# Nanobody replacements against a VapC45 PIN-like domain-containing protein

The target is a VapC45 PIN-like domain-containing protein from Pseudomonadota.

Target sequence: MKVFFDNCTSPVLASTLNGYLCHYDHEALHIKDVQGLPAGRHSTDEDWIKFLSASPEAWIFISADRRILKNRGERAALRSAGLHGFILAKGFQKQTSAKNAGSLVQRWPDIENLVSLMSPPVIFEIPVSGKIKSLPF

Starting nanobody sequence: EVQLVESGGGLVQPGGSLTLSCAASGFTFSLYAMAWYRQAPGKKRELVAYILTSGSSDYMKSVKGRFTISRDNAKNSVYLQMNSLRAEDTAVYYCAASNLYEGPGYWGQGTLVTVSS

Here is the predicted structure of the unmutated complex.
């Protein structure tokens, strides 16, 4: 499994989660480090969603940008992409990078279980504390 | 060696209630997310409810407010309380355990629930 972090997330989150995941045959990549994107880290949300969907690899994504659920083009791309996605709740913006990274590592078993149990396309919200819940889109 | 054994299925009238149980053995139960799936004749198996190792749970839309999933780690068991049953809830219900490395790797044999007058 590969975990994609969009440009609205800190590369620290991707690097920290990758340090944990690489011991379990998974990896996490920030968009700046993903090869083959049309505009690299400046690729539009629709473009990287389509890229992940077309990949032979099993991708999920983590984003800090809830607008992908509101914008018509991005919503349509998500509905056809067959991805598991996770949106960081606004509370993450009020915490340190260390606390955010620690939270993601601690929650990873729940994230992995949701990916296993829930058929794509499906989008969840990760709150600072409390339950990870699915979001309508 | 791994076993998930469902029980509690049966025939019930519309509006009735049943409690399904799943007894687990052969693995460290507290480290696994647990789920109930169901399959009606001629239909795909579908997720009904799940309960994560954190205790977080959720339900498919058509059963929210009527069904409750719970777990008892001391008894290695997961439960599905089904209230206000409807004809469309008729299915074989399966207990499943999610493995962090293999996804839903363990399944029970199923227990039949029939909701009929």

All structures and binding outcomes described here are computed predictions, not measurements.

## Round 1: Tyr50Leu

Tyr50, in the binder's CDR2 (numbering runs sequentially along each chain), rests against target Leu114, Leu117 and Met118. With leucine there, the nanobody is predicted to bind worse, and the starting sequence remains the working design. The variant cannot be placed reliably, but the smaller leucine probably covers less of this hydrophobic patch than the aromatic ring does.

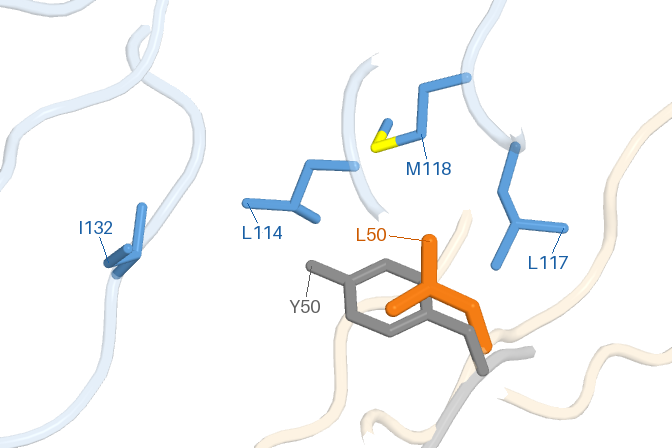
Tyr50Leu, with the old side chain in gray, the new one in orange, and target Leu114, Leu117, Met118 and Ile132 in blue. These views use one predicted model apiece and draw its polar contacts as dashes; a bond that most other predictions lack is treated as absent in the text.

## Round 2: Ser54Lys

Ser54 in CDR2, which hydrogen-bonds to target Asp110, becomes lysine. The replacement is computed to be unfavorable and is dropped. Its contacts are uncertain. Although lysine complements aspartate in charge, the site may need a short hydrogen-bond donor more than a long, flexible cation.

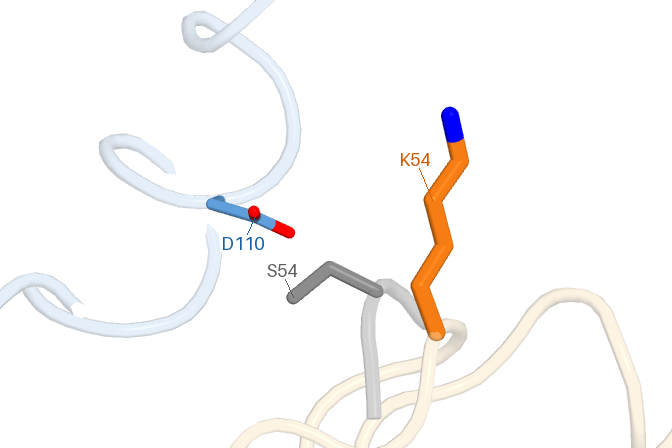
Ser54Lys beside target Asp110.

## Round 3: Ser54Asn and Leu100Tyr

Asparagine replaces Ser54, the partner of target Asp110, while tyrosine replaces CDR3 Leu100, which touches target Pro109. The pair is inferior by the score and is not kept. No dependable binding geometry emerges. Disturbing the Asp110 bond could be responsible, but the two replacements cannot be judged separately.

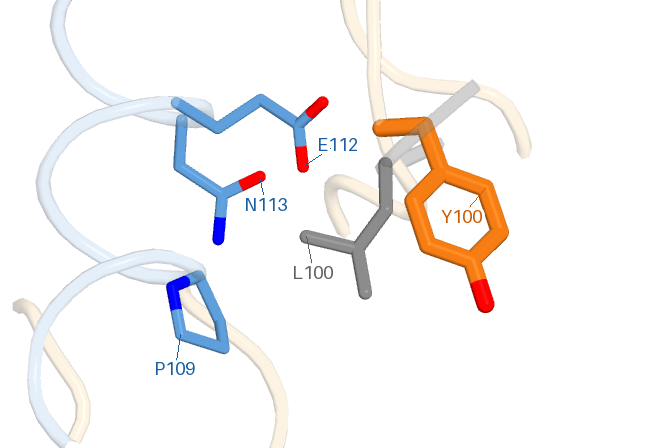
Leu100Tyr with target Pro109, Glu112 and Asn113.

## Round 4: Ala33Gln and Ser56Tyr

Ala33 in CDR1 lies against target Asn113, and Ser56 in CDR2 grazes target Lys131 and Ile132. With glutamine and tyrosine in their places, the variant is expected to be a weaker binder and is set aside. Its placement is uncertain. Both side chains grow considerably, so crowding at either site is plausible.

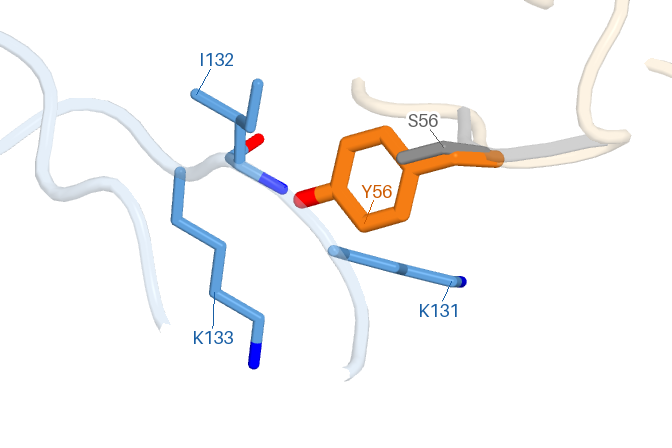
Ser56Tyr, superimposed on the earlier design's pose, near target Lys131, Ile132 and Lys133.

## Round 5: Leu52Lys

Lysine replaces CDR2 Leu52, which contacts target Asp110 and Leu114. The modelled interface deteriorates, so leucine stays. The prediction gives no trustworthy contacts, but burying a charge beside Leu114 may cost more than any attraction to Asp110 returns.

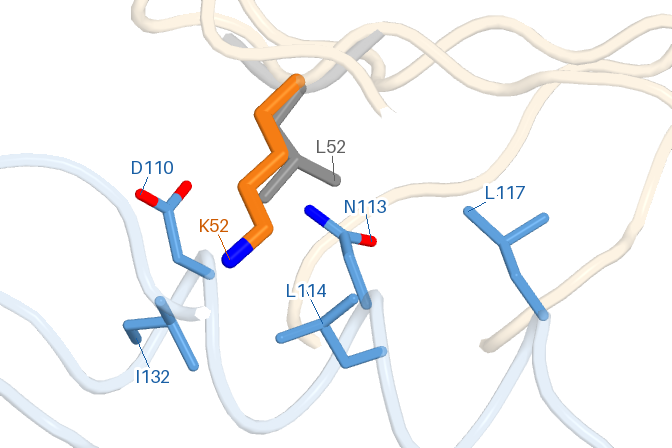
Leu52Lys, overlaid on the earlier design's pose, with target Asp110, Asn113, Leu114, Leu117 and Ile132.

## Round 6: Leu100Phe and Tyr101Arg

In CDR3, Leu100 touches target Pro109 and Tyr101 touches target Tyr24; they become phenylalanine and arginine. This variant is predicted to bind better and becomes the working design.

Phe100 sits among target Met1, His26, Glu112 and Val115, while Arg101 only brushes Tyr24. Binder Ser98 loses its hydrogen bond to target Asn113. The loop seems to find a better seat, though neither replacement can be credited alone.

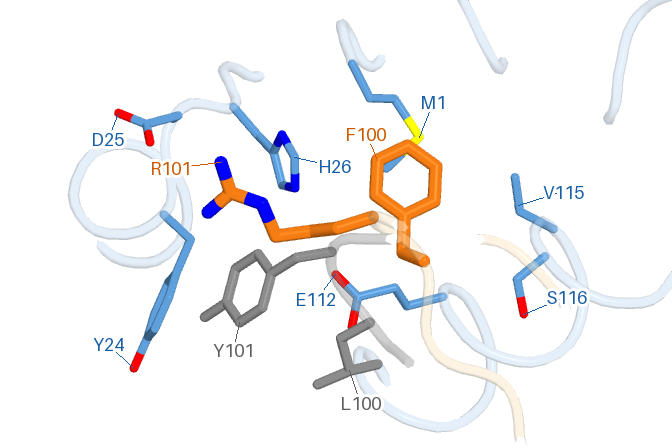
Leu100Phe and Tyr101Arg, with the old binder superimposed on the new pose, near target Met1, Tyr24, His26, Glu112 and Val115.

## Round 7: Ser54Tyr and Arg101His

Tyrosine replaces Ser54, bonded to target Asp110, and histidine replaces Arg101, at the edge of target Tyr24. The variant is predicted to bind far worse, and both replacements are discarded. It has no reliable placement. A bulky ring at 54 may disrupt the Asp110 contact, in line with round 2, but losing arginine could also matter.

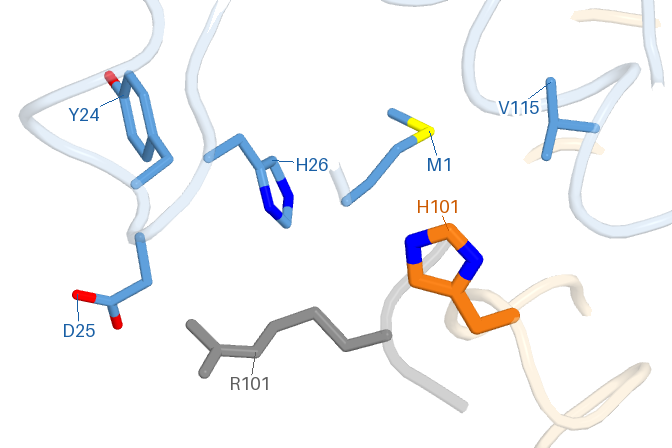
Arg101His, overlaid on the earlier design's pose, with target Met1, Tyr24, Asp25, His26 and Val115.

## Round 8: Gly105Phe

Gly105 in CDR3, which makes no consistent contact with the target, becomes phenylalanine. The modelled interface improves, and Phe105 joins the working design. The ring lies against target Leu117, probably burying hydrophobic surface that glycine cannot reach. Replacing glycine may also restrict the loop's flexibility.

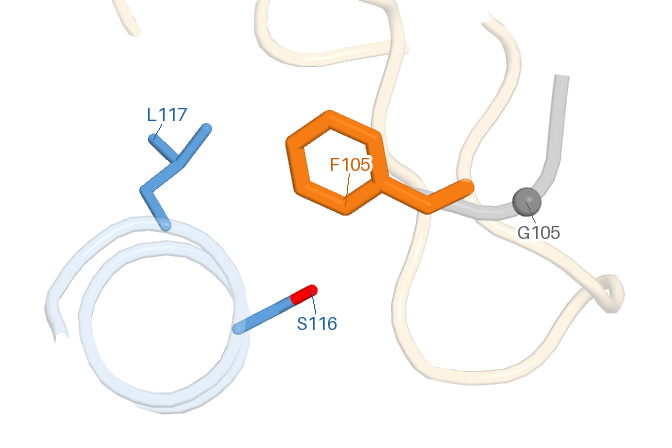
Gly105Phe beside target Ser116 and Leu117.

## Round 9: Ser98Ala

Alanine removes the hydroxyl of CDR3 Ser98, which hydrogen-bonds to target Ser116. Predicted binding is about the same, and serine is retained. Ala98 touches target Leu117 instead, so either a small nonpolar contact offsets the lost bond or that bond contributes little.

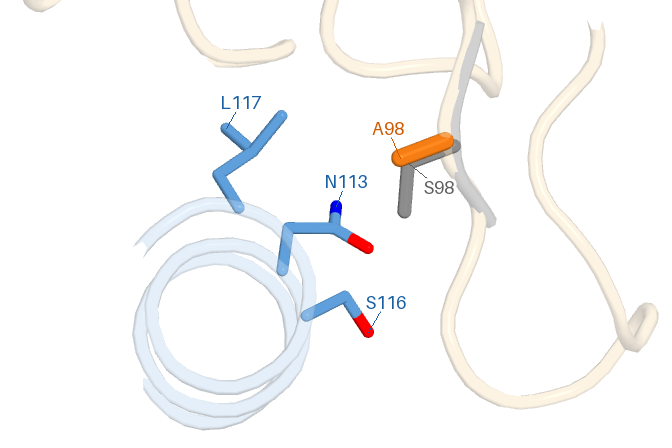
Ser98Ala with target Asn113, Ser116 and Leu117.

## Round 10: Asn99Leu and Arg101Tyr

Binder Asn99 only skims target Asn113. Arg101, in the current working design, lies against target Tyr20, Tyr24 and Glu112 and forms a salt bridge with Glu112. Changing them to leucine and tyrosine is computed to be roughly neutral, and neither is adopted.

Leu99 stays marginal. Tyr101 contacts target Met1, Glu112 and Val115, with a backbone hydrogen bond to Glu112, while binder Phe100 loses target Met1 and His26. The gains and losses appear to cancel.

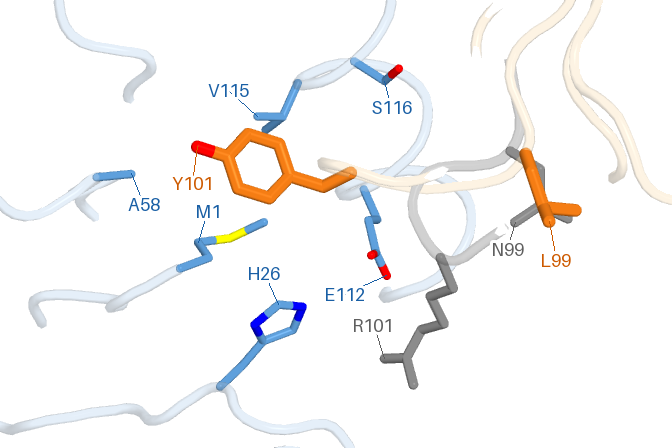
Arg101Tyr and Asn99Leu, with the old binder superimposed on the new pose, near target Met1, His26, Glu112, Val115 and Ser116.

## Round 11: Asp58Lys

Lysine replaces CDR2 Asp58, which rests against target Lys131 and forms a salt bridge with it. The variant is expected to be a much weaker binder, so aspartate stays. Its contacts cannot be assigned with confidence, but the charge reversal probably turns attraction to Lys131 into repulsion.

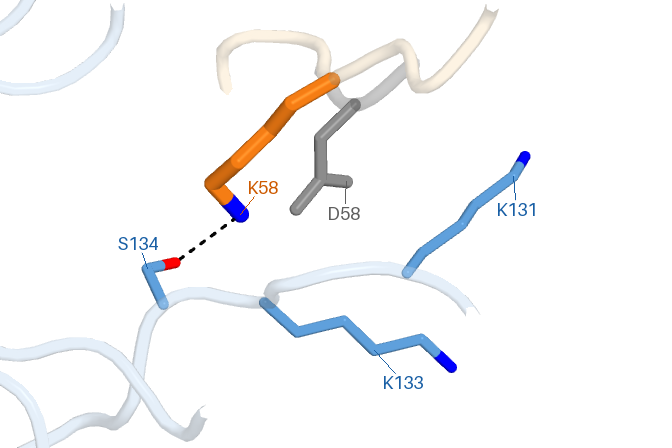
Asp58Lys with target Lys131, Lys133 and Ser134.

## Round 12: Ser54Pro and Ser57Asp

In CDR2, Ser54 hydrogen-bonds to target Asp110, and Ser57 has a backbone hydrogen bond to target Lys131. Replacing them with proline and aspartate is computed to be unfavorable, and the working design stands.

Pro54 still touches Asp110 but cannot donate a hydrogen bond, and Asp57 trades the backbone bond for a salt bridge with Lys131. The new charge pair apparently fails to repay the lost bonds, though either replacement could carry the penalty.

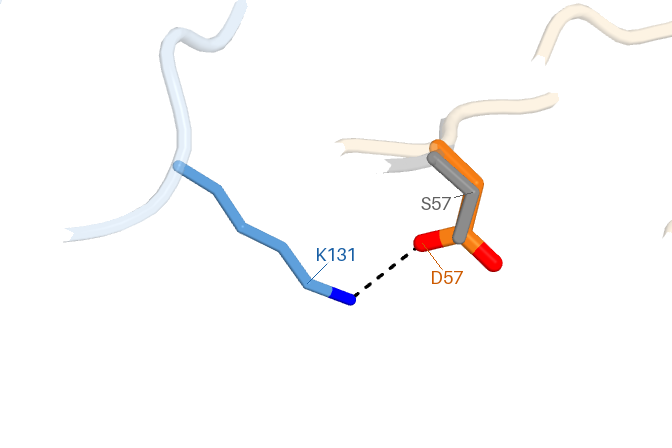
Ser57Asp beside target Lys131.

## Round 13: Ser57Thr and Phe100Leu

Ser57, with its backbone bond to target Lys131, becomes threonine. Phe100, which touches target Met1, His26 and Glu112 and has a backbone hydrogen bond to Asn113, returns to leucine. The pair is superior by the score, and both are carried forward.

Thr57 preserves the Lys131 bond, and Leu100 nestles against target Glu112, Val115 and Ser116. Elsewhere, binder Ala33 reaches target Leu117, while target Asn113 gains a contact with binder Leu52 and a backbone hydrogen bond with binder Thr53. This suggests closer seating overall, whether from branched threonine steadying CDR2, leucine fitting more easily, or both.

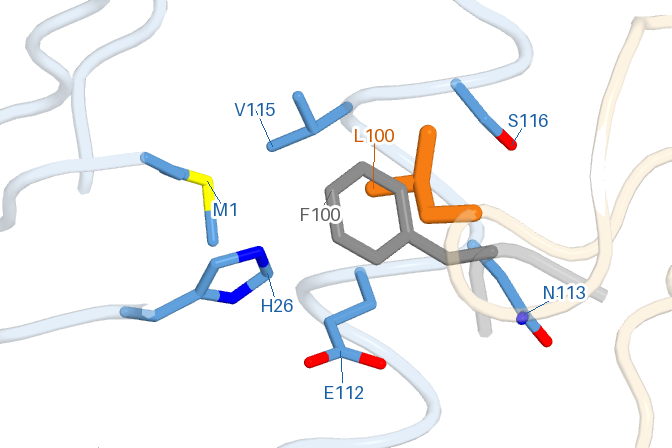
Phe100Leu among target Met1, His26, Glu112, Asn113, Val115 and Ser116.

## Round 14: Pro104Lys

Lysine replaces CDR3 Pro104, which has no persistent target contact in the working design. The replacement is computed to be favorable and is kept. Lys104 makes no lasting contact either. Binder Leu100 gains target Met1, while binder Ala33 and Phe105 both lose target Leu117. These contacts do not explain the result; removing proline may let the loop adjust.

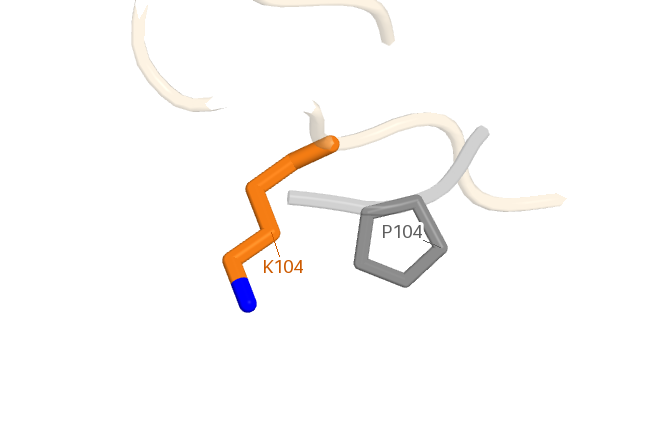
Pro104Lys, with no target residue near enough to be drawn.

## Round 15: Ala33Thr

Threonine replaces CDR1 Ala33, which sits against target Asn113. The modelled interface deteriorates sharply, and alanine is retained.

Thr33 hydrogen-bonds to Asn113 and touches both it and target Leu117, while binder Arg101 loses target Tyr20. The contacts alone hardly account for so large a penalty. A larger side chain may wedge the surfaces out of alignment, which would also fit the glutamine variant of round 4.

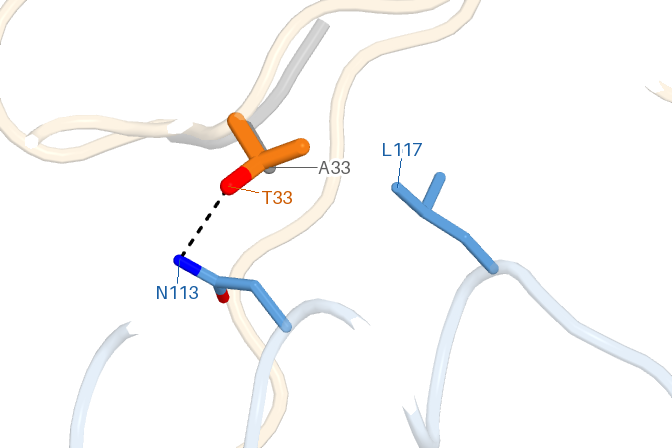
Ala33Thr with target Asn113 and Leu117.

## Round 16: Leu31Ser

Leu31 in CDR1, which does not consistently reach the target, becomes serine. The variant is about equal by the score, and leucine stays. Serine also makes no stable contact, which probably explains why size and polarity matter so little here.

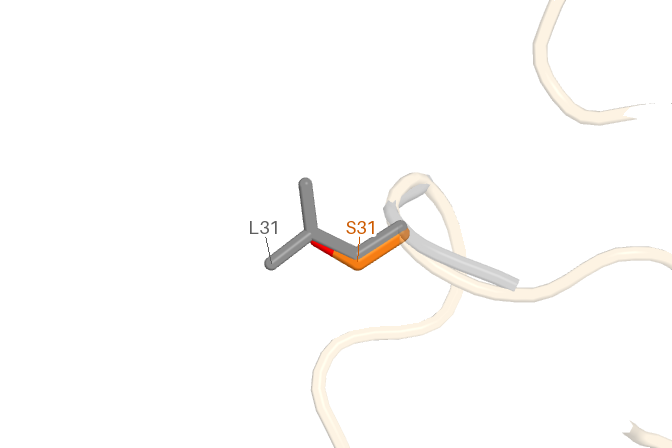
Leu31Ser, with no target residue close enough to show.

## Round 17: Thr53Tyr and Ser56Glu

In CDR2, Thr53 hydrogen-bonds to target Asn113, and Ser56 lightly touches target Asp110 and Lys131. With tyrosine and glutamate there, the nanobody is predicted to bind worse, and neither is kept.

Tyr53 meets target Pro109 and has a backbone hydrogen bond to Asn113. Glu56 lies against Lys131 without a salt bridge, and binder Ser54 gains a backbone bond to Asp110. These contacts offer no clear explanation, although losing threonine's hydroxyl or adding bulk may outweigh them.

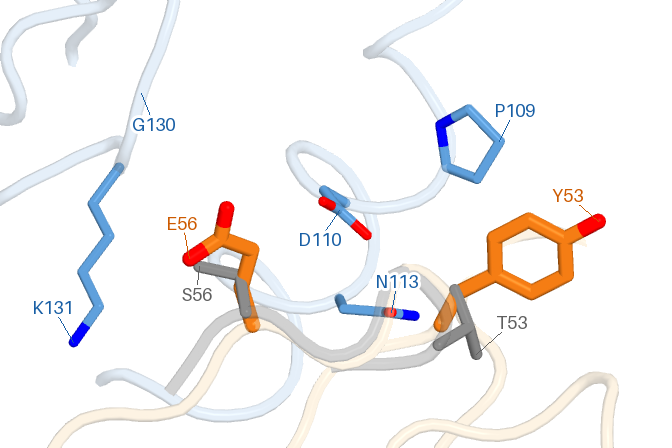
Thr53Tyr and Ser56Glu with target Pro109, Asp110, Asn113, Gly130 and Lys131.

## The final design: Ser57Thr, Tyr101Arg, Pro104Lys and Gly105Phe

The best design overall is the working design from round 14. It carries these four replacements, with position 100 back at leucine. It is predicted to bind far better than the start, and its interface is modelled with confidence.

Final sequence: EVQLVESGGGLVQPGGSLTLSCAASGFTFSLYAMAWYRQAPGKKRELVAYILTSGSTDYMKSVKGRFTISRDNAKNSVYLQMNSLRAEDTAVYYCAASNLREGKFYWGQGTLVTVSS

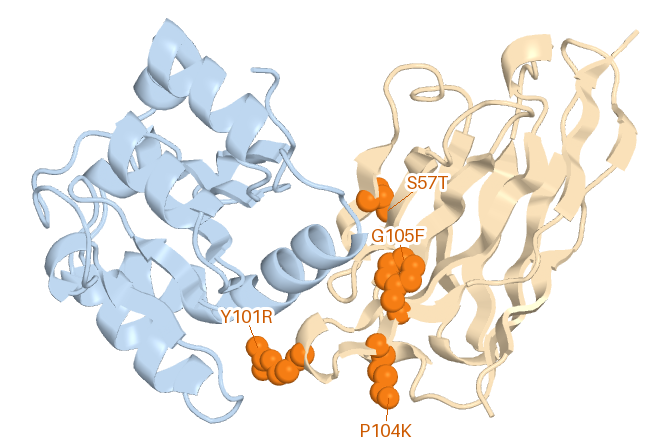
The whole final complex, with the target in pale blue, the binder in pale orange, and side chains that differ from the start as orange spheres.

## What this target wants from a binder

The predictions favor hydrophobic coverage of the target's helical Leu114 and Leu117 and the adjoining Met118. Binder Tyr50 and Leu52 are preferred over leucine and lysine, respectively. Framework Leu47 touches target Met118 and framework Tyr37 hydrogen-bonds to the backbone of target Leu117, though neither is varied here.

Around that patch, they favor compact binder side chains: alanine at 33 and threonine at 53 for target Asn113, serine at 54 for target Asp110, and a backbone bond from Thr57 plus an acidic residue at 58 for target Lys131. The evidence at 53 and 57 comes only from paired replacements.

In CDR3, the favored arrangement puts hydrophobic Leu100 against target Met1, Glu112, Val115 and Ser116. Binder Arg101 hydrogen-bonds to target Tyr20 and pairs with target Glu112, although tyrosine does about as well alongside binder Leu99. Lysine at 104 and phenylalanine at 105 each improve predicted binding, yet neither holds a steady contact in the final model.

The predictions argue most strongly against a positive charge at 58 and added bulk at 33. They also disfavor lysine at 52, shrinking Tyr50 to leucine, and every tested variant that gives up Ser54.